# Mutational analysis of a minibinder designed against HisH

The target is HisH from Thermoproteaceae, the glutaminase subunit of imidazole glycerol phosphate synthase.

Target sequence: MIVGVVDYTVGNIGSVLTALKRAGAVPVVVKGVEEAGRVDAVVLPGVGTYEAAYALARQFKEVVLEKPTLAICLGMQLLFESSEEGGGQGLGVFKGRVERIKARKVPNIGWRYTHVVKNSEIIAEGYYYYLHSYGVRWGENEAYTAYIKLEEKYVAAVERGHIIGVQFHPERSGRTGLELIKRFLAVAKR

Starting binder, 66 residues: SLEERAAAVKEQIDRLAARAGEITENSDPGEDDDEINELVEQLGPLHKEYRALQNQIEREYARRFQ

Predicted structure:
Amino acid sequence: MIVGVVDYTVGNIGSVLTALKRAGAVPVVVKGVEEAGRVDAVVLPGVGTYEAAYALARQFKEVVLEKPTLAICLGMQLLFESSEEGGGQGLGVFKGRVERIKARKVPNIGWRYTHVVKNSEIIAEGYYYYLHSYGVRWGENEAYTAYIKLEEKYVAAVERGHIIGVQFHPERSGRTGLELIKRFLAVAKR
Amino acid sequence: SLEERAAAVKEQIDRLAARAGEITENSDPGEDDDEINELVEQLGPLHKEYRALQNQIEREYARRFQ
Repeated sequence: MIVGVVDYTVGNIGSVLTALKRAGAVPVVVKGVEEAGRVDAVVLPGVGTYEAAYALARQFKEVVLEKPTLAICLGMQLLFESSEEGGGQGLGVFKGRVERIKARKVPNIGWRYTHVVKNSEIIAEGYYYYLHSYGVRWGENEAYTAYIKLEEKYVAAVERGHIIGVQFHPERSGRTGLELIKRFLAVAKR
Repeated sequence: SLEERAAAVKEQIDRLAARAGEITENSDPGEDDDEINELVEQLGPLHKEYRALQNQIEREYARRFQ
């Protein structure tokens, strides 16, 4: 399975490439829509700035809607309607607004228990590694699959069809994260 | 007491999670997965124990309040 990792040209995507290889995929770096059209699935990584990522990611919106997509951290945030970090814009795949998290320490760094509230073939309860300063407040929404508890509850995962977003970094979450990536690839093959 | 036991379990969770975080932050991706996995495997049962203790504390509080 060929998996395109979108390169925002800022930040290090090596961890994501390594995790995809370990999960049994053939990762390729993509920088444009033509390249992304040729892959079996797409990953929106969580590195870089919101502005740089949004500028490129908006060109990929149709690919995200058509192909199995795993969006990680910043990549998940791009799928929402708006963001405080990004001057108010987002791709609008999921309802909700990205805001600076309210927590005792910001950024939220470390291993957190992730609570799953809807059945998922991909997202499982457990500890995952988080590193973020922005998030989406938890609320009733059919796409909101999982949350973490900080001062308030924040969205940890969203799902709609073949589009999966996670606030944590599965590529840095040991076996728990690797198994999530394997489940994503398995579902994407169907 | 239940509260003292819950606090001890929470402290243990926090210590293990912090250690896993230190390793994660200071390692190249994939290099220390065995140590991280061992710590995270301990966290699962402790989280379940903590949740069970919190539920028991809530039930005892409800009885005293009535």

The site centers on target strands bearing Trp111, Tyr113, Tyr127 and Tyr129, bordered by polar target residues including Ser15, Arg22, Arg172 and Arg175. The binder meets it with two helices and their connecting loop. All structures and binding effects described here are computed predictions, not measurements.

Each variant is made from and compared with the reference, the best design so far, which is initially the starting binder. Mutations always refer to the binder.

## 1. T24Y and D33T

Computed binding for T24Y with D33T is much weaker. In the reference, Thr24 on helix 1 hydrogen-bonds to target Trp111, lies against target Tyr129 and Arg172, and bonds to that arginine through its own backbone. Asp33 on helix 2 forms a salt bridge with target Arg22. The variant cannot be placed reliably on the target. Tyrosine may be too bulky, and threonine lacks the charge for a salt bridge, but the two effects cannot be separated.

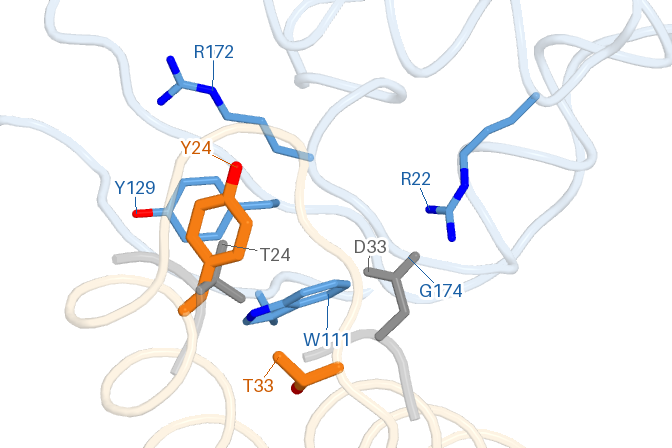
T24Y and D33T near target Arg22, Trp111, Tyr129 and Arg172, with old side chains in gray, new ones in orange and target residues in blue. These views use one predicted model apiece and draw its polar contacts as dashes; the text counts only contacts that most of the models share.

## 2. G21D and H47Q

With G21D and H47Q, predicted affinity worsens greatly. Gly21 on helix 1 just brushes target Trp111 and Tyr129, while His47 on helix 2 rests against target Tyr113 and Tyr127. No dependable binding geometry emerges for the variant. A carboxylate could be hard to fit and hydrate where glycine approaches aromatic rings, although either mutation may contribute.

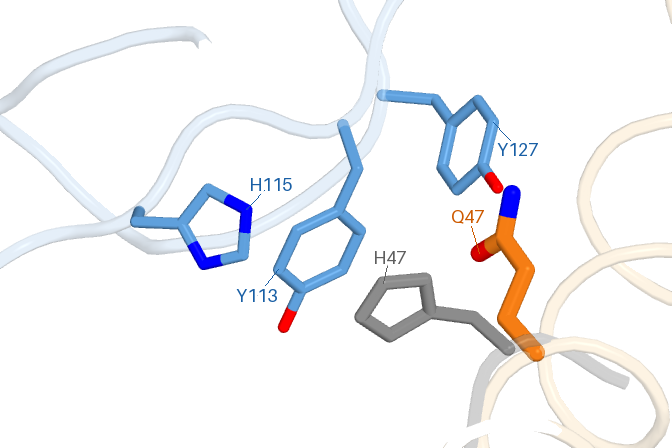
H47Q near target Tyr113, His115 and Tyr127, with the variant superimposed on the reference pose.

## 3. A20P and G21A

Incorporating A20P and G21A is expected to reduce affinity sharply. Ala20 on helix 1 lies against target Trp111 and hydrogen-bonds to it through the binder backbone. The variant's placement is too uncertain to assign new contacts. Proline lacks the amide hydrogen that sustains a helix and may distort this segment, while the methyl group added at position 21 could crowd the neighboring target rings.

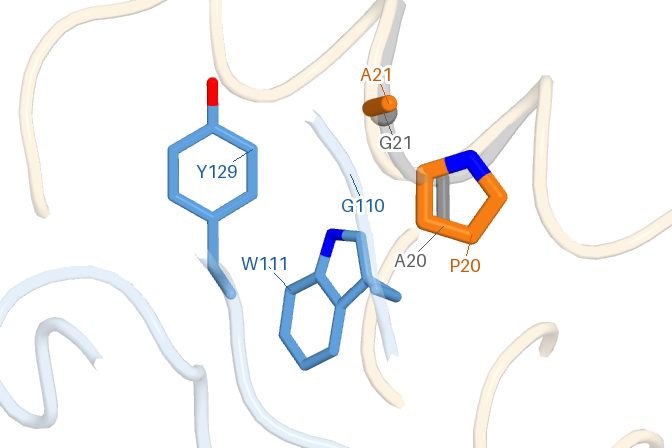
A20P and G21A beside target Gly110, Trp111 and Tyr129.

## 4. D32K and G44N

For D32K with G44N, computed binding is tighter, and both mutations are carried into a new reference. Both lie on helix 2, where neither original residue contacts the target consistently. Lys32 also makes no lasting contact, whereas Asn44 grazes target Tyr113 and Tyr127.

Asparagine may fill a little space beside these rings, replacing glycine may steady the helix, and lysine may ease repulsion in an acidic stretch of the binder. Such light contacts do not settle which mutation matters.

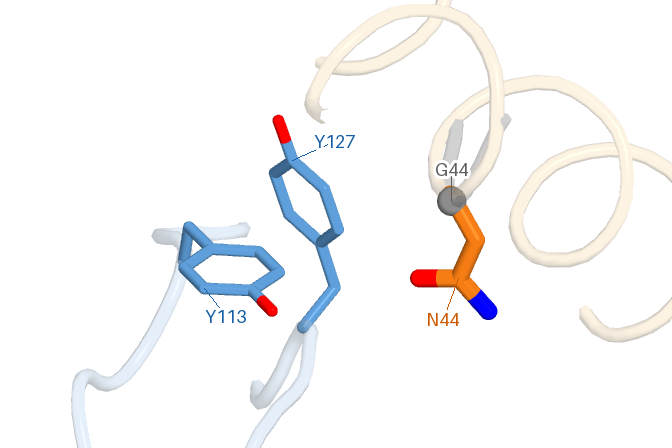
G44N beside target Tyr113 and Tyr127.

## 5. R51K

With R51K, predicted affinity is roughly maintained, and the reference stands. Arg51 on helix 2, which hydrogen-bonds to target Tyr113 in the starting design, forms a salt bridge with target Glu125 in the current reference. Lysine keeps the charge but finds no regular partner. The bridge therefore seems to contribute little, as is common for ion pairs that compete with water.

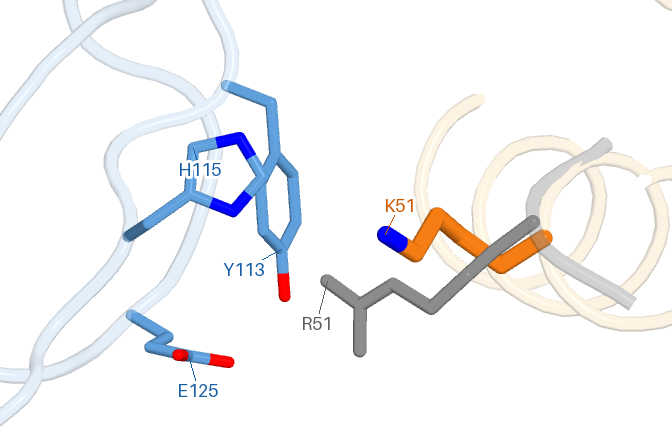
R51K with target Tyr113, His115 and Glu125.

## 6. N37A and R51M

Incorporating N37A and R51M is not expected to alter affinity appreciably, and neither is kept. Asn37 on helix 2 sits against target Arg175 and hydrogen-bonds to its backbone, whereas alanine scarcely reaches it. Met51 gives up the bridge to target Glu125.

Nearby contacts rearrange: binder Asp34 replaces Glu41 as the salt-bridge partner of target Arg175, and binder Asp33 settles against target Gly174. These gains may offset the losses.

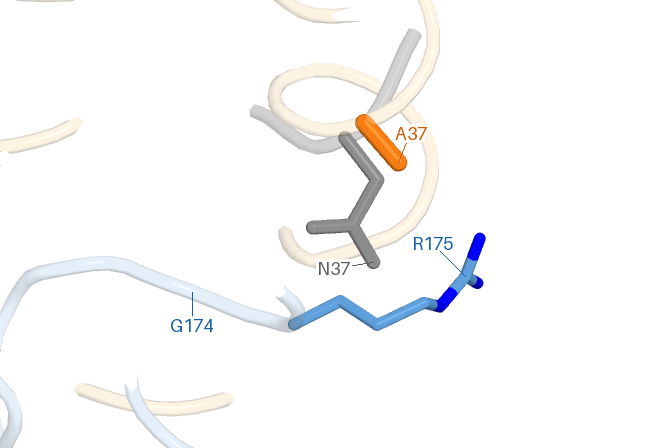
N37A beside target Gly174 and Arg175.

## 7. T24Q and E25D

Much weaker binding is computed for T24Q with E25D. In the reference, these helix 1 neighbors hydrogen-bond to the aromatic patch, Thr24 to target Trp111 and Glu25 to target Tyr129, and both lie against that tyrosine. The variant yields no trustworthy model of the complex. Both replacements remain polar, so geometry is a plausible problem: glutamine may be too long, aspartate too short, or both.

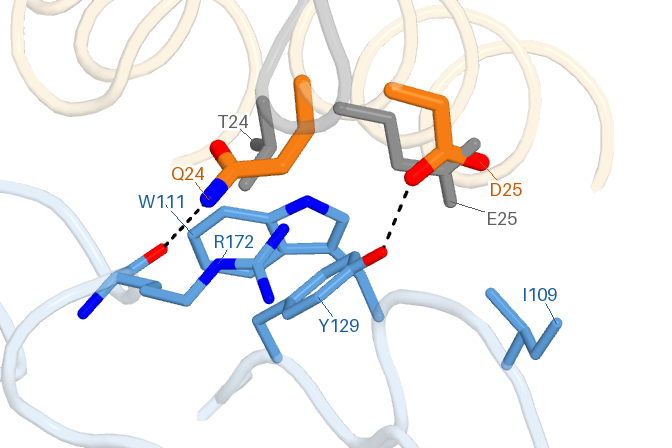
T24Q and E25D with target Ile109, Trp111, Tyr129 and Arg172.

## 8. A20E and E25S

With A20E and E25S, modelled affinity worsens substantially. The original residues engage target Trp111 and Tyr129, respectively, and the variant's position on the target is unresolved. Glutamate would bring bulk and charge to where a methyl group meets the indole, while serine may fall short of the tyrosine. Neither mutation is isolated here.

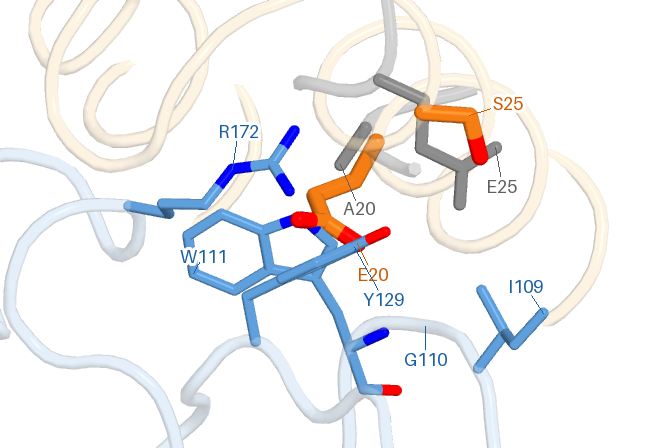
A20E and E25S overlaid on the reference pose, near target Trp111, Tyr129 and Arg172.

## 9. H47Q

Incorporating H47Q alone is predicted to reduce affinity. Like histidine, Gln47 lies against target Tyr113 and Tyr127, and it even adds a hydrogen bond to the latter. The contacts alone do not explain the loss, but the flat, rigid imidazole may suit the tyrosines better than a flexible amide. The loss is smaller than in variant 2, suggesting that G21D adds to the damage there, although the references differ.

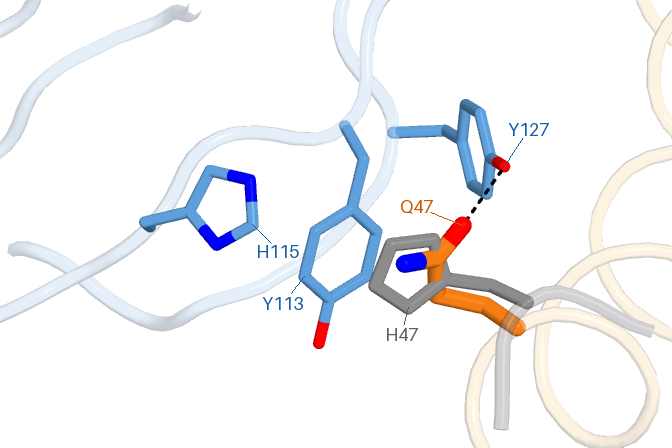
H47Q with target Tyr113, His115 and Tyr127.

## 10. E41D

Computed binding for E41D is tighter, and the mutation joins D32K and G44N in the reference. Glutamate and aspartate at this helix 2 position both form a salt bridge with target Arg175, so no new contact accounts for the gain. Aspartate is shorter by a methylene group and may place its charge more favorably or lose less freedom on pairing.

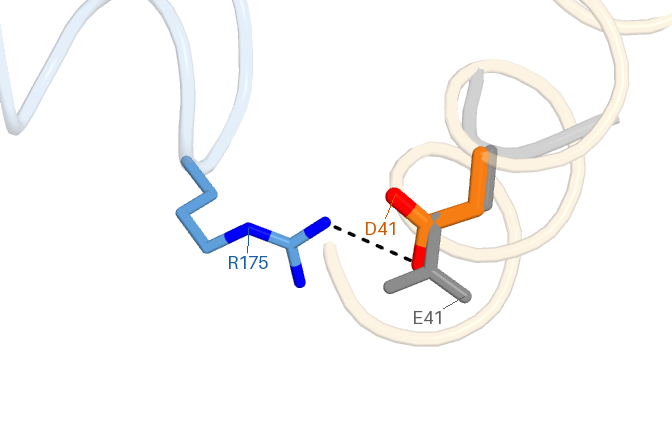
E41D beside target Arg175.

## 11. D28N

With D28N, predicted affinity is essentially maintained, and Asp28 stays. Neither side chain at this loop position makes a persistent contact with the target. Exchanging the carboxylate for an amide of similar size suggests that the charge here matters little.

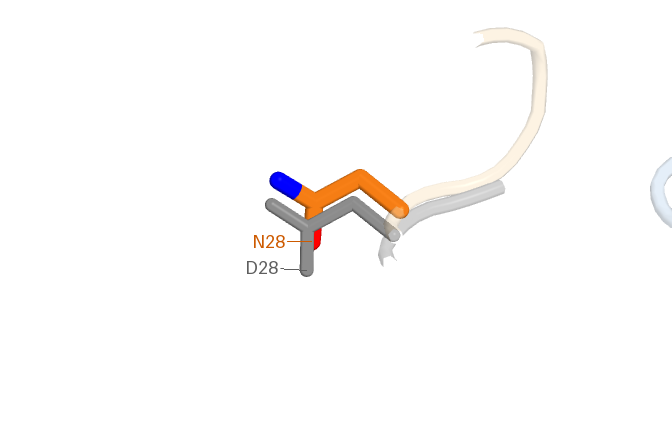
D28N, with no target residue near enough to be drawn.

## 12. L43I

Incorporating L43I is expected to leave affinity about the same, so the reference keeps Leu43. Both isomers on helix 2 rest against target Tyr127. In the variant, binder Ile13 also presses against that ring and binder His47 hydrogen-bonds to the same residue, while the backbone bond from Ala20 to target Trp111 disappears. The tyrosine appears to accept either hydrophobic shape, with adjustments that roughly cancel.

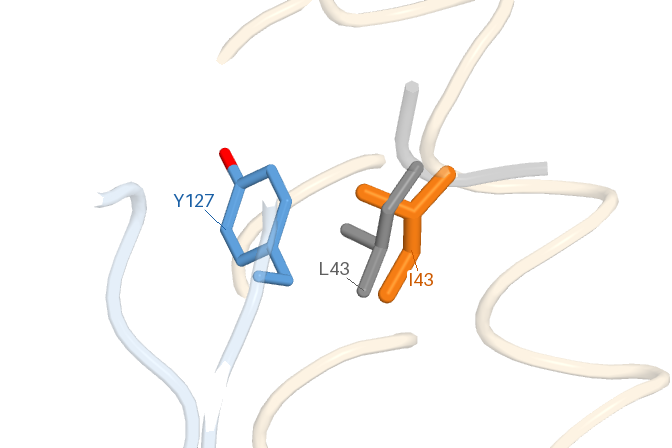
L43I beside target Tyr127.

## 13. I13K and I36M

For I13K with I36M, computed binding is far weaker. Ile13 on helix 1 only skims target Tyr127, whereas Ile36 on helix 2 sits against target Trp111. The variant has no reliable bound arrangement. Lysine might disturb hydrophobic packing within the binder, and flexible methionine might support the indole less well, but their individual roles are unknown.

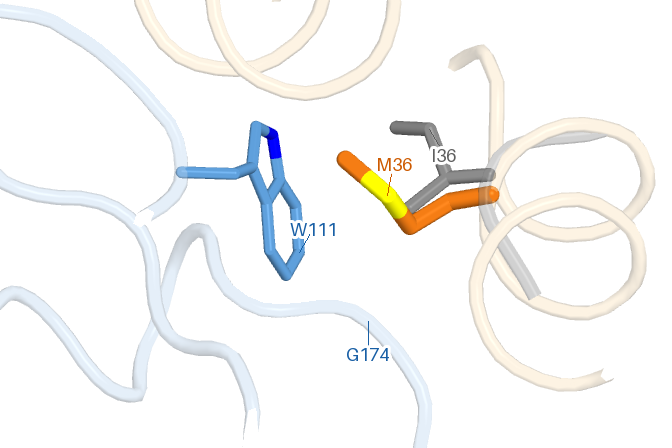
I36M near target Trp111 and Gly174, with the variant superimposed on the reference pose.

## 14. P29D and D41L

With P29D and D41L, predicted affinity worsens markedly. In the loop, Pro29 rests on target Ser15; aspartate instead hydrogen-bonds to that serine and lies against target Thr18. Leu41 loses the salt bridge to target Arg175 and has no stable contact in its place. The missing ion pair is a plausible cause, although this variant cannot exclude a cost from removing the rigid proline.

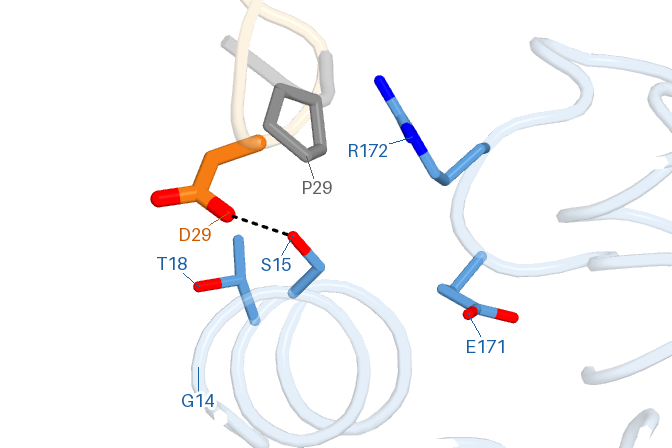
P29D with target Gly14, Ser15, Thr18, Glu171 and Arg172.

## 15. N37T

Incorporating N37T is predicted to reduce affinity greatly. Threonine still lies against target Arg175 but no longer hydrogen-bonds to its backbone. That loss is an incomplete explanation, because alanine also lacks the bond and is tolerated in variant 6. Threonine's β-branch may fit this helical site poorly, or the rearrangement seen with alanine in the earlier background may be unavailable.

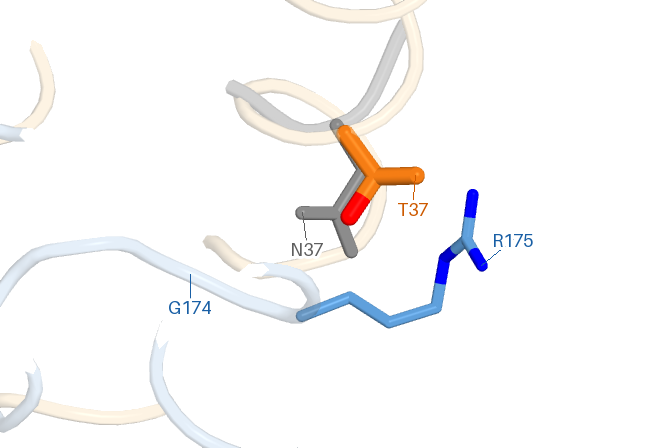
N37T beside target Gly174 and Arg175.

## 16. L43D

Much weaker binding is computed for L43D. Aspartate remains against target Tyr127, and binder Asn44 gains a hydrogen bond to that residue's backbone, while binder Thr24 loses its packing against target Arg172. Since isoleucine is tolerated, the likely difficulty is exchanging a nonpolar surface for a charge that must shed water beside the ring. A contact can persist even when its chemistry is unfavorable.

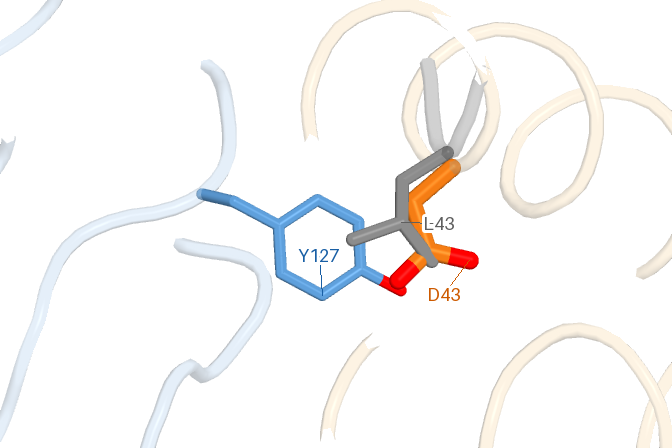
L43D beside target Tyr127.

## 17. T24N

With T24N, modelled affinity is approximately maintained, and Thr24 stays. Asparagine preserves the hydrogen bond to target Trp111, lies against that ring and target Tyr129, and bonds to the backbone of target Arg172. Binder Ala20 loses its backbone bond to the tryptophan, and binder Glu25 disengages from the tyrosine. A compact polar residue thus seems able to fill threonine's role, consistent with excess size contributing to the losses in the tyrosine and glutamine variants.

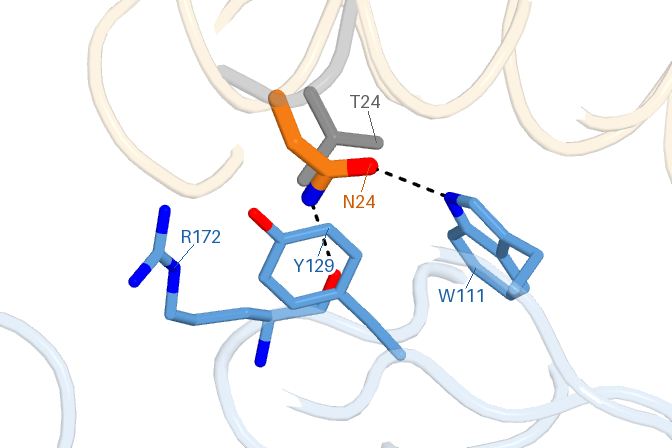
T24N with target Trp111, Tyr129 and Arg172.

## 18. P29D and N37D

Incorporating P29D and N37D is expected to make little difference to affinity, and neither is carried forward. Asp29 trades proline's contact with target Ser15 for packing and a hydrogen bond at target Thr18. Asp37 keeps asparagine's contacts with target Arg175 and adds a salt bridge. Elsewhere, binder Asp33 meets target Gly174, and binder Glu25 loses its packing against target Tyr129.

Tolerance of Asp29 here points toward D41L as the main liability in variant 14, unless N37D masks a cost in the loop.

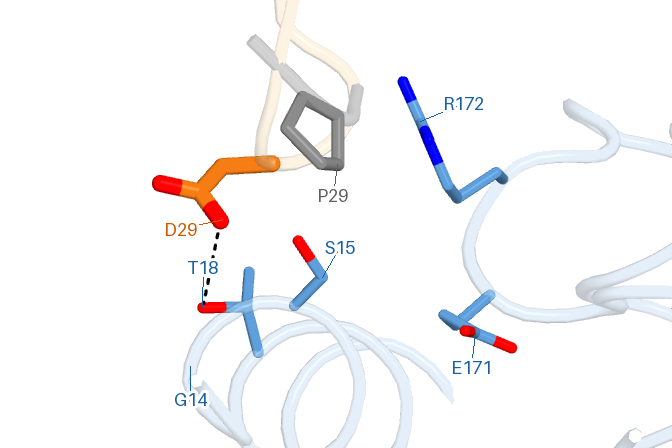
P29D near target Gly14, Ser15, Thr18, Glu171 and Arg172.

## Final design and target preferences

The best design overall is variant 10, carrying D32K, G44N and E41D. Its predicted binding is far better than that of the starting binder, and its interface is modelled with confidence.

Final sequence: SLEERAAAVKEQIDRLAARAGEITENSDPGEKDDEINELVDQLNPLHKEYRALQNQIEREYARRFQ

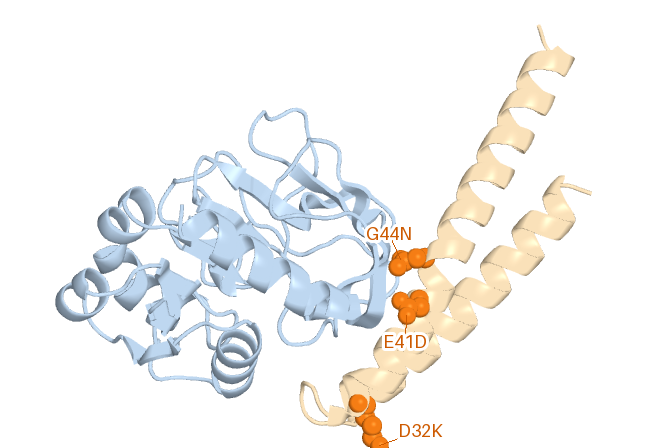
The final complex, with the target in pale blue, the binder in pale orange and the side chains changed by D32K, G44N and E41D as orange spheres.

The predictions favor a close fit around target Trp111 and Tyr129, with small binder residues at 20 and 21, threonine or asparagine at 24, and hydrophobic Ile36 and Val40 against the indole. At target Tyr113 and Tyr127, they favor histidine over glutamine at binder position 47, supported by leucine or isoleucine at 43. Binder Asn44 and Lys32 are favored as a pair.

At target Arg175, the preference is for an acid at binder position 41, aspartate above glutamate, alongside Asn37, for which alanine or aspartate is tolerated in the combinations tested. Binder Asp33 pairs with target Arg22, though its contribution is not isolated, and binder positions 28 and 51 appear permissive.

The predictions argue most directly against aspartate at binder position 43 and threonine at 37. Paired mutations also caution against proline, bulky side chains or added charge where helix 1 meets the aromatic patch, and against removing the acid at 41.